The nanobody covered a patch on a bacterial DUF4242 domain-containing protein where two helices and the neighbouring loops meet. The patch mixes nonpolar methionine, isoleucine and proline side chains with polar groups, including glutamines and a lysine.

Target sequence: MPTFMIVRDIPGASAMTEEQASQTVAMSEGTLTAMRGEGKDIAQERSFVVGDNIFCVYNASSAELIHEHSKRTGIPLTSVREVAGEIQHDTSGY

Starting nanobody: QVQLVETGGGLVQPGGSLRLSCAASGFDFEEGMFGWARQVPGKGLEWVSYIFINGVTLYQDSVKGRFTISRDNAKSTVYLQMNSLKPEDTAVYYCATFYFDDEDDKWKKSWGQGTQVTVSS

All structures and outcomes here were computed, with each predicted complex assessed at its interface, and none was measured. Numbering runs sequentially along each chain, without an antibody scheme. Each design was compared with the reference, the best sequence up to that point, which was initially the starting nanobody.

The first design changed the binder's Asn54 to Met in CDR2 and Phe100 to Asp in CDR3. The old residues lay against the target's Met27 and Lys71, respectively. The predicted effect was neutral, and neither substitution was kept. Met54 still met Met27, while Asp100 only grazed Lys71. The binder shifted, gaining contacts around the target's Pro11 but losing a backbone hydrogen bond to its Gln20, so gains and losses may have cancelled.

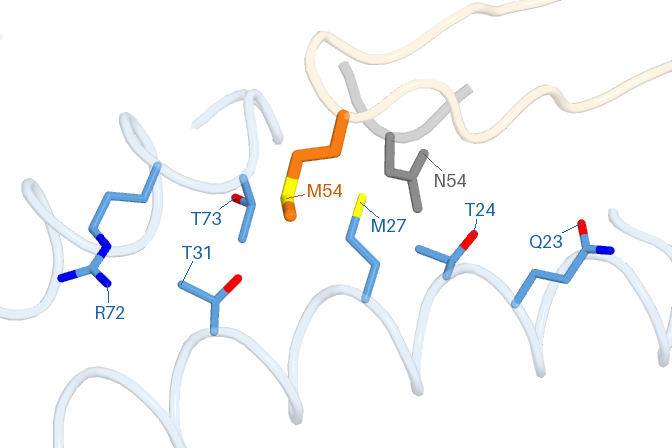
Asn54 to Met near the target's Gln23, Thr24 and Met27, with the old side chain gray, the new one orange and target residues blue. Throughout, dashed lines are the polar contacts of just the one model drawn; only those that persist from model to model count as bonds in the text.

Next came Tyr50 to Leu and Asn54 to Phe, replacing CDR2 residues that touched the target's Pro11 and Met27, respectively. By the model, this design was more likely to bind, and it became the reference. Leu50 kept the Pro11 contact, and Phe54 reached across Thr24, Met27 and Ile75. A broad ring plausibly suited that largely nonpolar site better than a small amide, although this design did not separate the two substitutions.

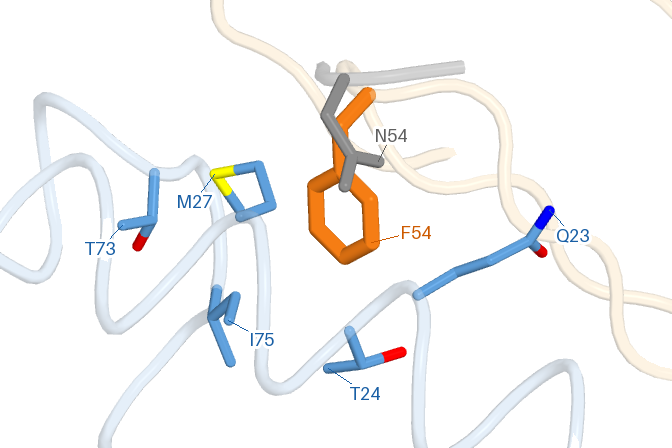
Asn54 to Phe, with the target's Thr24, Met27 and Ile75.

In CDR1, Glu31 to Lys reversed the charge of a residue that only brushed the target's Gly74. Predicted binding was essentially unchanged, and Glu31 stayed. Lysine was equally peripheral, which probably explained why the charge mattered so little.

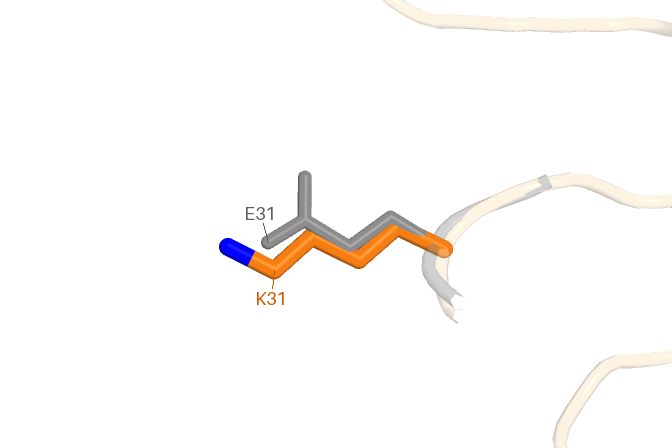
Glu31 to Lys, with no target residue close enough to be drawn.

Leu50 to Trp enlarged a binder side chain resting on the target's Pro11. The design was about as likely to bind, by the model, so leucine remained. Tryptophan kept the contact and added a hydrogen bond to the Pro11 backbone. The site apparently had room for it, but the extra interaction brought no clear benefit.

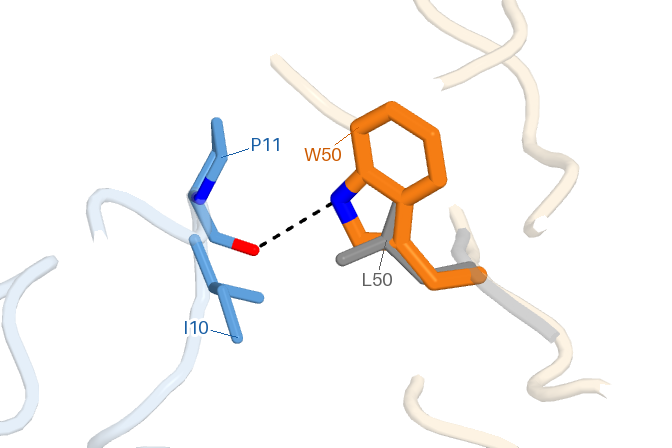
Leu50 to Trp beside the target's Ile10 and Pro11.

Phe54 to Leu replaced the ring spanning the target's Thr24, Met27 and Ile75. This was predicted to weaken binding greatly and was dropped. Leucine reached only Met27, and several contacts elsewhere rearranged. Being hydrophobic was apparently not enough here, and the side chain seemed to need the breadth to bridge the site.

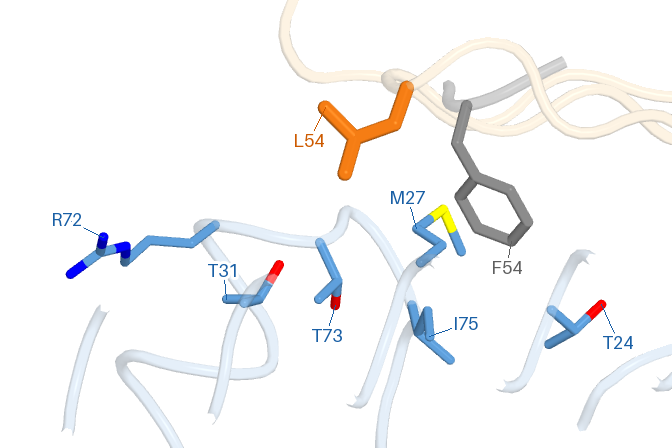
Phe54 to Leu, with the target's Thr24, Met27 and Ile75.

Phe52 to Tyr and Phe98 to Tyr added hydroxyls to binder rings touching the target's Ile10 and Pro76, respectively. The predicted effect was negative, and both phenylalanines stayed. The tyrosines kept those partners and Tyr52 also reached Met16, but the binder's Met33 lost Ile10 and its Trp107 lost Leu77. Polar hydroxyls may have been awkward in these nonpolar surroundings, though either substitution could have been responsible.

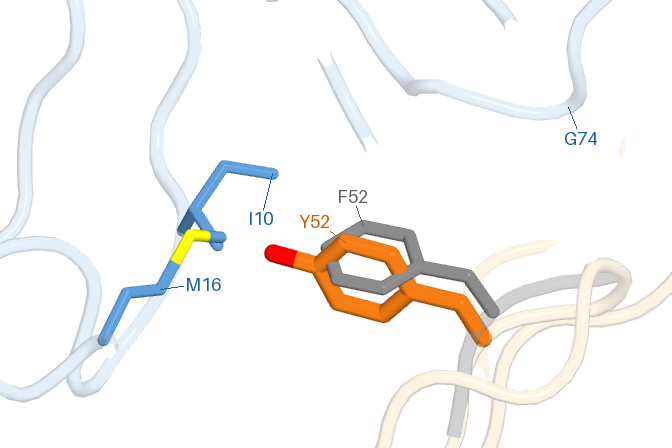
Phe52 to Tyr near the target's Ile10, Met16 and Gly74.

Another design combined Phe54 to Arg with Phe100 to Pro, removing the rings that met the target's Thr24, Met27 and Ile75 on one side and Lys71 on the other. It was far less likely to bind, by the model, and was discarded. No reliable binding arrangement emerged, so there were no contacts to interpret. A charge in a nonpolar site or a proline constraining CDR3 could each have been disruptive.

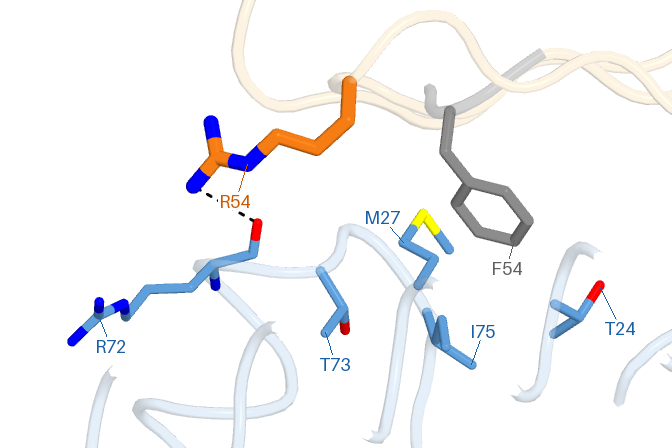
Phe54 to Arg, with the target's Thr24, Met27 and Ile75.

Phe54 to Trp was then paired with Trp107 to Ser. Phe54 occupied the site around the target's Met27, while Trp107 in CDR3 hydrogen-bonded to Ser70 and covered Gly74 through Leu77. The pair was predicted to weaken binding and was not kept. Trp54 retained the phenylalanine's partners, but Ser107 held only Pro76 and a hydrogen bond to the Leu77 backbone. Lost coverage of that loop was the likelier cause.

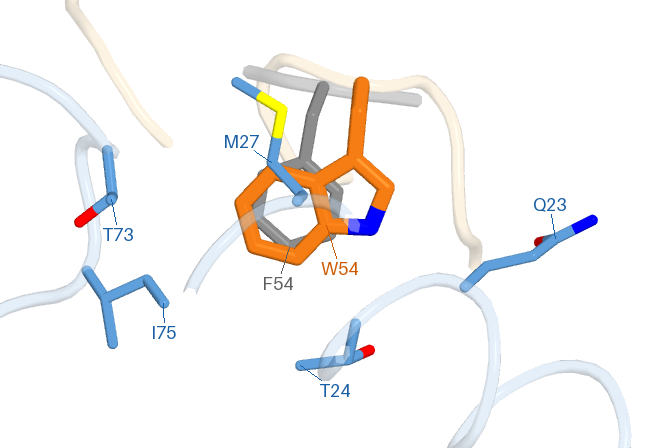
Phe54 to Trp among the target's Thr24, Met27 and Ile75.

Phe54 to Asn restored the starting residue at the target's Met27 site, and came with Phe100 to Tyr, which altered the ring against Lys71. The predicted effect was negative, so the reference stood. Tyr100 kept its lysine contact, whereas Asn54 lost Thr24 and Ile75, again suggesting that position 54 benefited from a large ring.

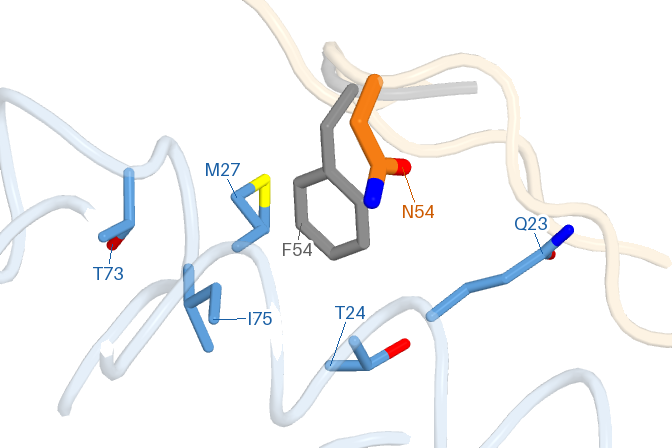
Phe54 to Asn near the target's Thr24, Met27 and Ile75.

Phe100 to Asp was also tried alone, replacing the ring beside the target's Lys71. By the model, binding became less likely, and the substitution was dropped. Asp100 did form a salt bridge with Lys71, while the binder's Met33 lost Ile10. An exposed ion pair may have been worth less than a ring along the lysine's hydrocarbon stem, especially as the binder's Asp102 already paired with that lysine in the starting complex.

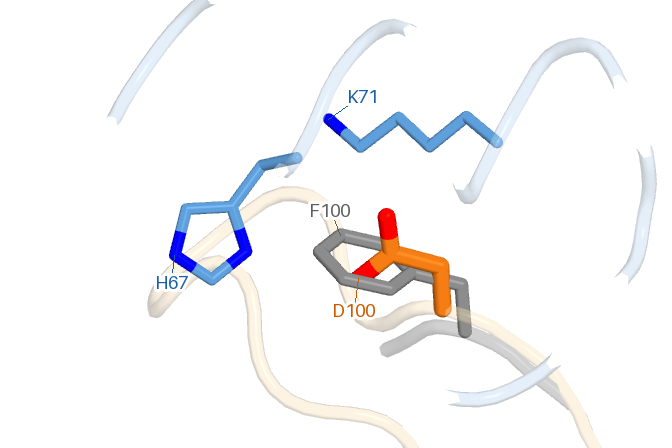
Phe100 to Asp beside the target's His67 and Lys71.

Leu50 to Gly and Phe54 to Ser trimmed the side chains facing the target's Pro11 and its Met27 site. The predicted effect was strongly negative, and neither was retained. Gly50 made no consistent contact and Ser54 scarcely reached Met27, so the design probably buried too little nonpolar surface.

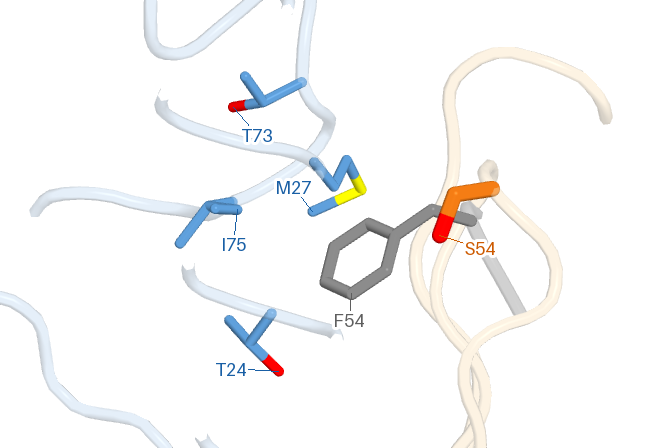
Phe54 to Ser, with the target's Thr24, Met27 and Ile75.

Leu50 to Met put a more flexible side chain where leucine touched the target's Pro11. This was predicted neither to strengthen nor to weaken binding, and leucine stayed. Methionine made the same contact, consistent with a site that accepted several nonpolar shapes.

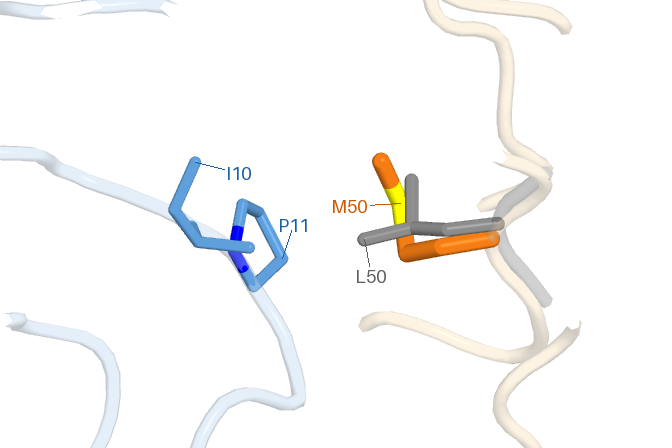
Leu50 to Met beside the target's Ile10 and Pro11.

Ile53 to Leu was combined with Phe54 to Trp. Ile53 lay against the target's Thr73 and Gly74, and Phe54 against Thr24, Met27 and Ile75. The predicted effect was neutral, leaving the reference in place. Leu53 only skimmed its partners, while Trp54 preserved the ring's contacts and added a hydrogen bond to Thr24. Tryptophan thus seemed tolerated, which pointed further to Trp107 to Ser as the cause of the earlier decline.

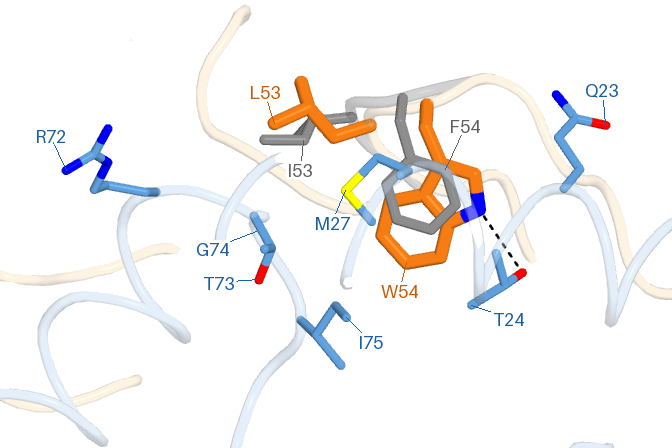
Ile53 to Leu and Phe54 to Trp, with the target's Thr24, Met27, Thr73, Gly74 and Ile75.

Leu58 to Trp enlarged a CDR2 residue touching the target's Gly12 and Met16. It was predicted to weaken binding severely and was rejected. The model could not place the binder with confidence, perhaps because the bulky indole did not fit against this stretch of the target.

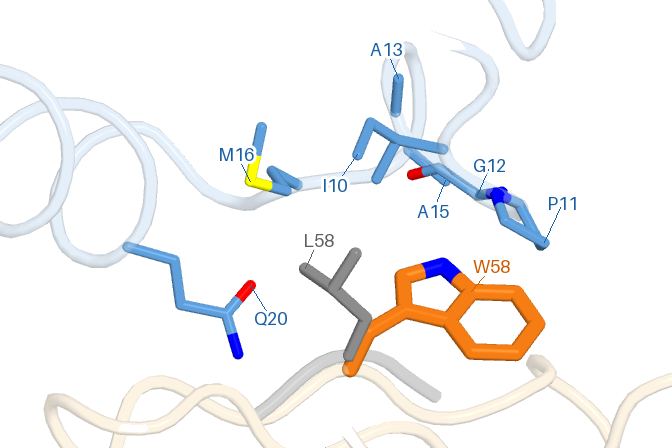
Leu58 to Trp near the target's Gly12, Met16 and Gln20.

Thr57 to Ala shortened a CDR2 residue whose backbone hydrogen-bonded to the target's Gln20. The predicted effect was positive, and this became the reference. The bond survived, as it did not involve the threonine side chain, but the contacts did not explain the gain.

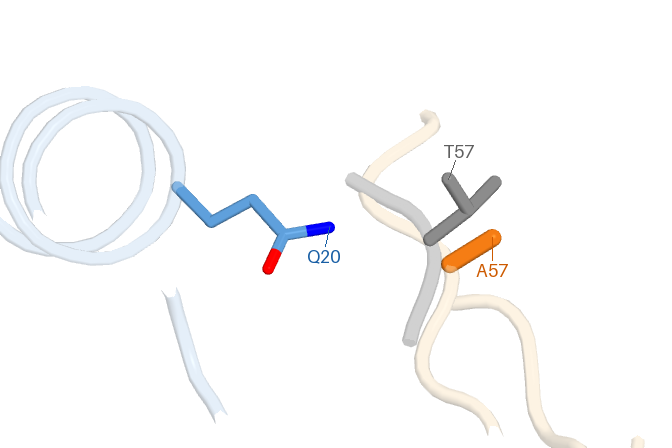
Thr57 to Ala beside the target's Gln20.

Ile53 to Ala and Phe100 to Tyr changed binder residues touching the target's Thr73 and Gly74, and its Lys71, respectively. Together they were predicted to strengthen binding, and both were kept. Ala53 made only slight contact, and Tyr100 stayed against Lys71. Less crowding at position 53 or a more polar ring beside the lysine might have helped, but neither substitution was tested alone.

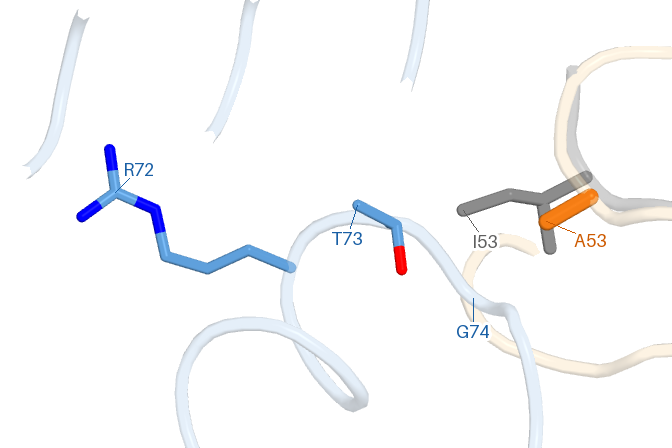
Ile53 to Ala near the target's Arg72, Thr73 and Gly74.

That design was the best overall, carrying Tyr50 to Leu, Ile53 to Ala, Asn54 to Phe, Thr57 to Ala and Phe100 to Tyr. By the model, it was far more likely to bind than the starting nanobody, and its interface was predicted with confidence.

Final nanobody: QVQLVETGGGLVQPGGSLRLSCAASGFDFEEGMFGWARQVPGKGLEWVSLIFAFGVALYQDSVKGRFTISRDNAKSTVYLQMNSLKPEDTAVYYCATFYYDDEDDKWKKSWGQGTQVTVSS

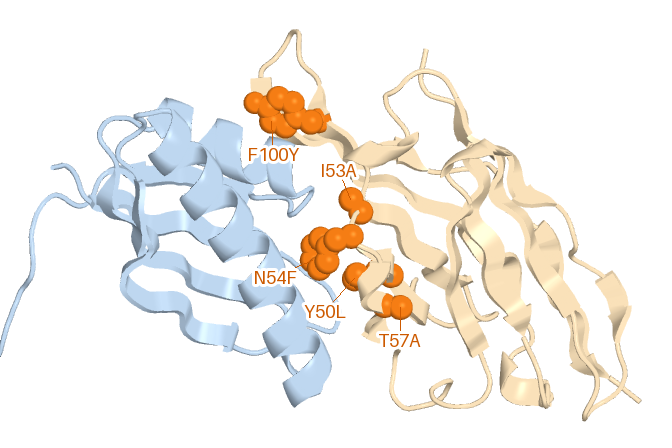
The whole final complex, with the target pale blue, the binder pale orange and side chains that differ from the start as orange spheres.

For this target, the predictions favored a large aromatic at binder position 54, bridging the target's Thr24, Met27 and Ile75, and Trp107 over its Gly74 to Leu77 loop. They favored a ring at position 100 against Lys71, with Asp102 supplying the salt bridge. Leucine, methionine or tryptophan served at position 50 against Pro11, while the binder's Met33, Phe52 and Phe98 covered the target's Ile10 and Pro76. Leu58 suited the space by Met16, and alanine was enough at positions 53 and 57, the latter binding Gln20 through its backbone. The predictions argued against smaller or charged residues at 54, aspartate at 100 and tryptophan at 58. From paired substitutions only, they also counted against glycine at 50, proline at 100, serine at 107, and tyrosines at 52 and 98 together.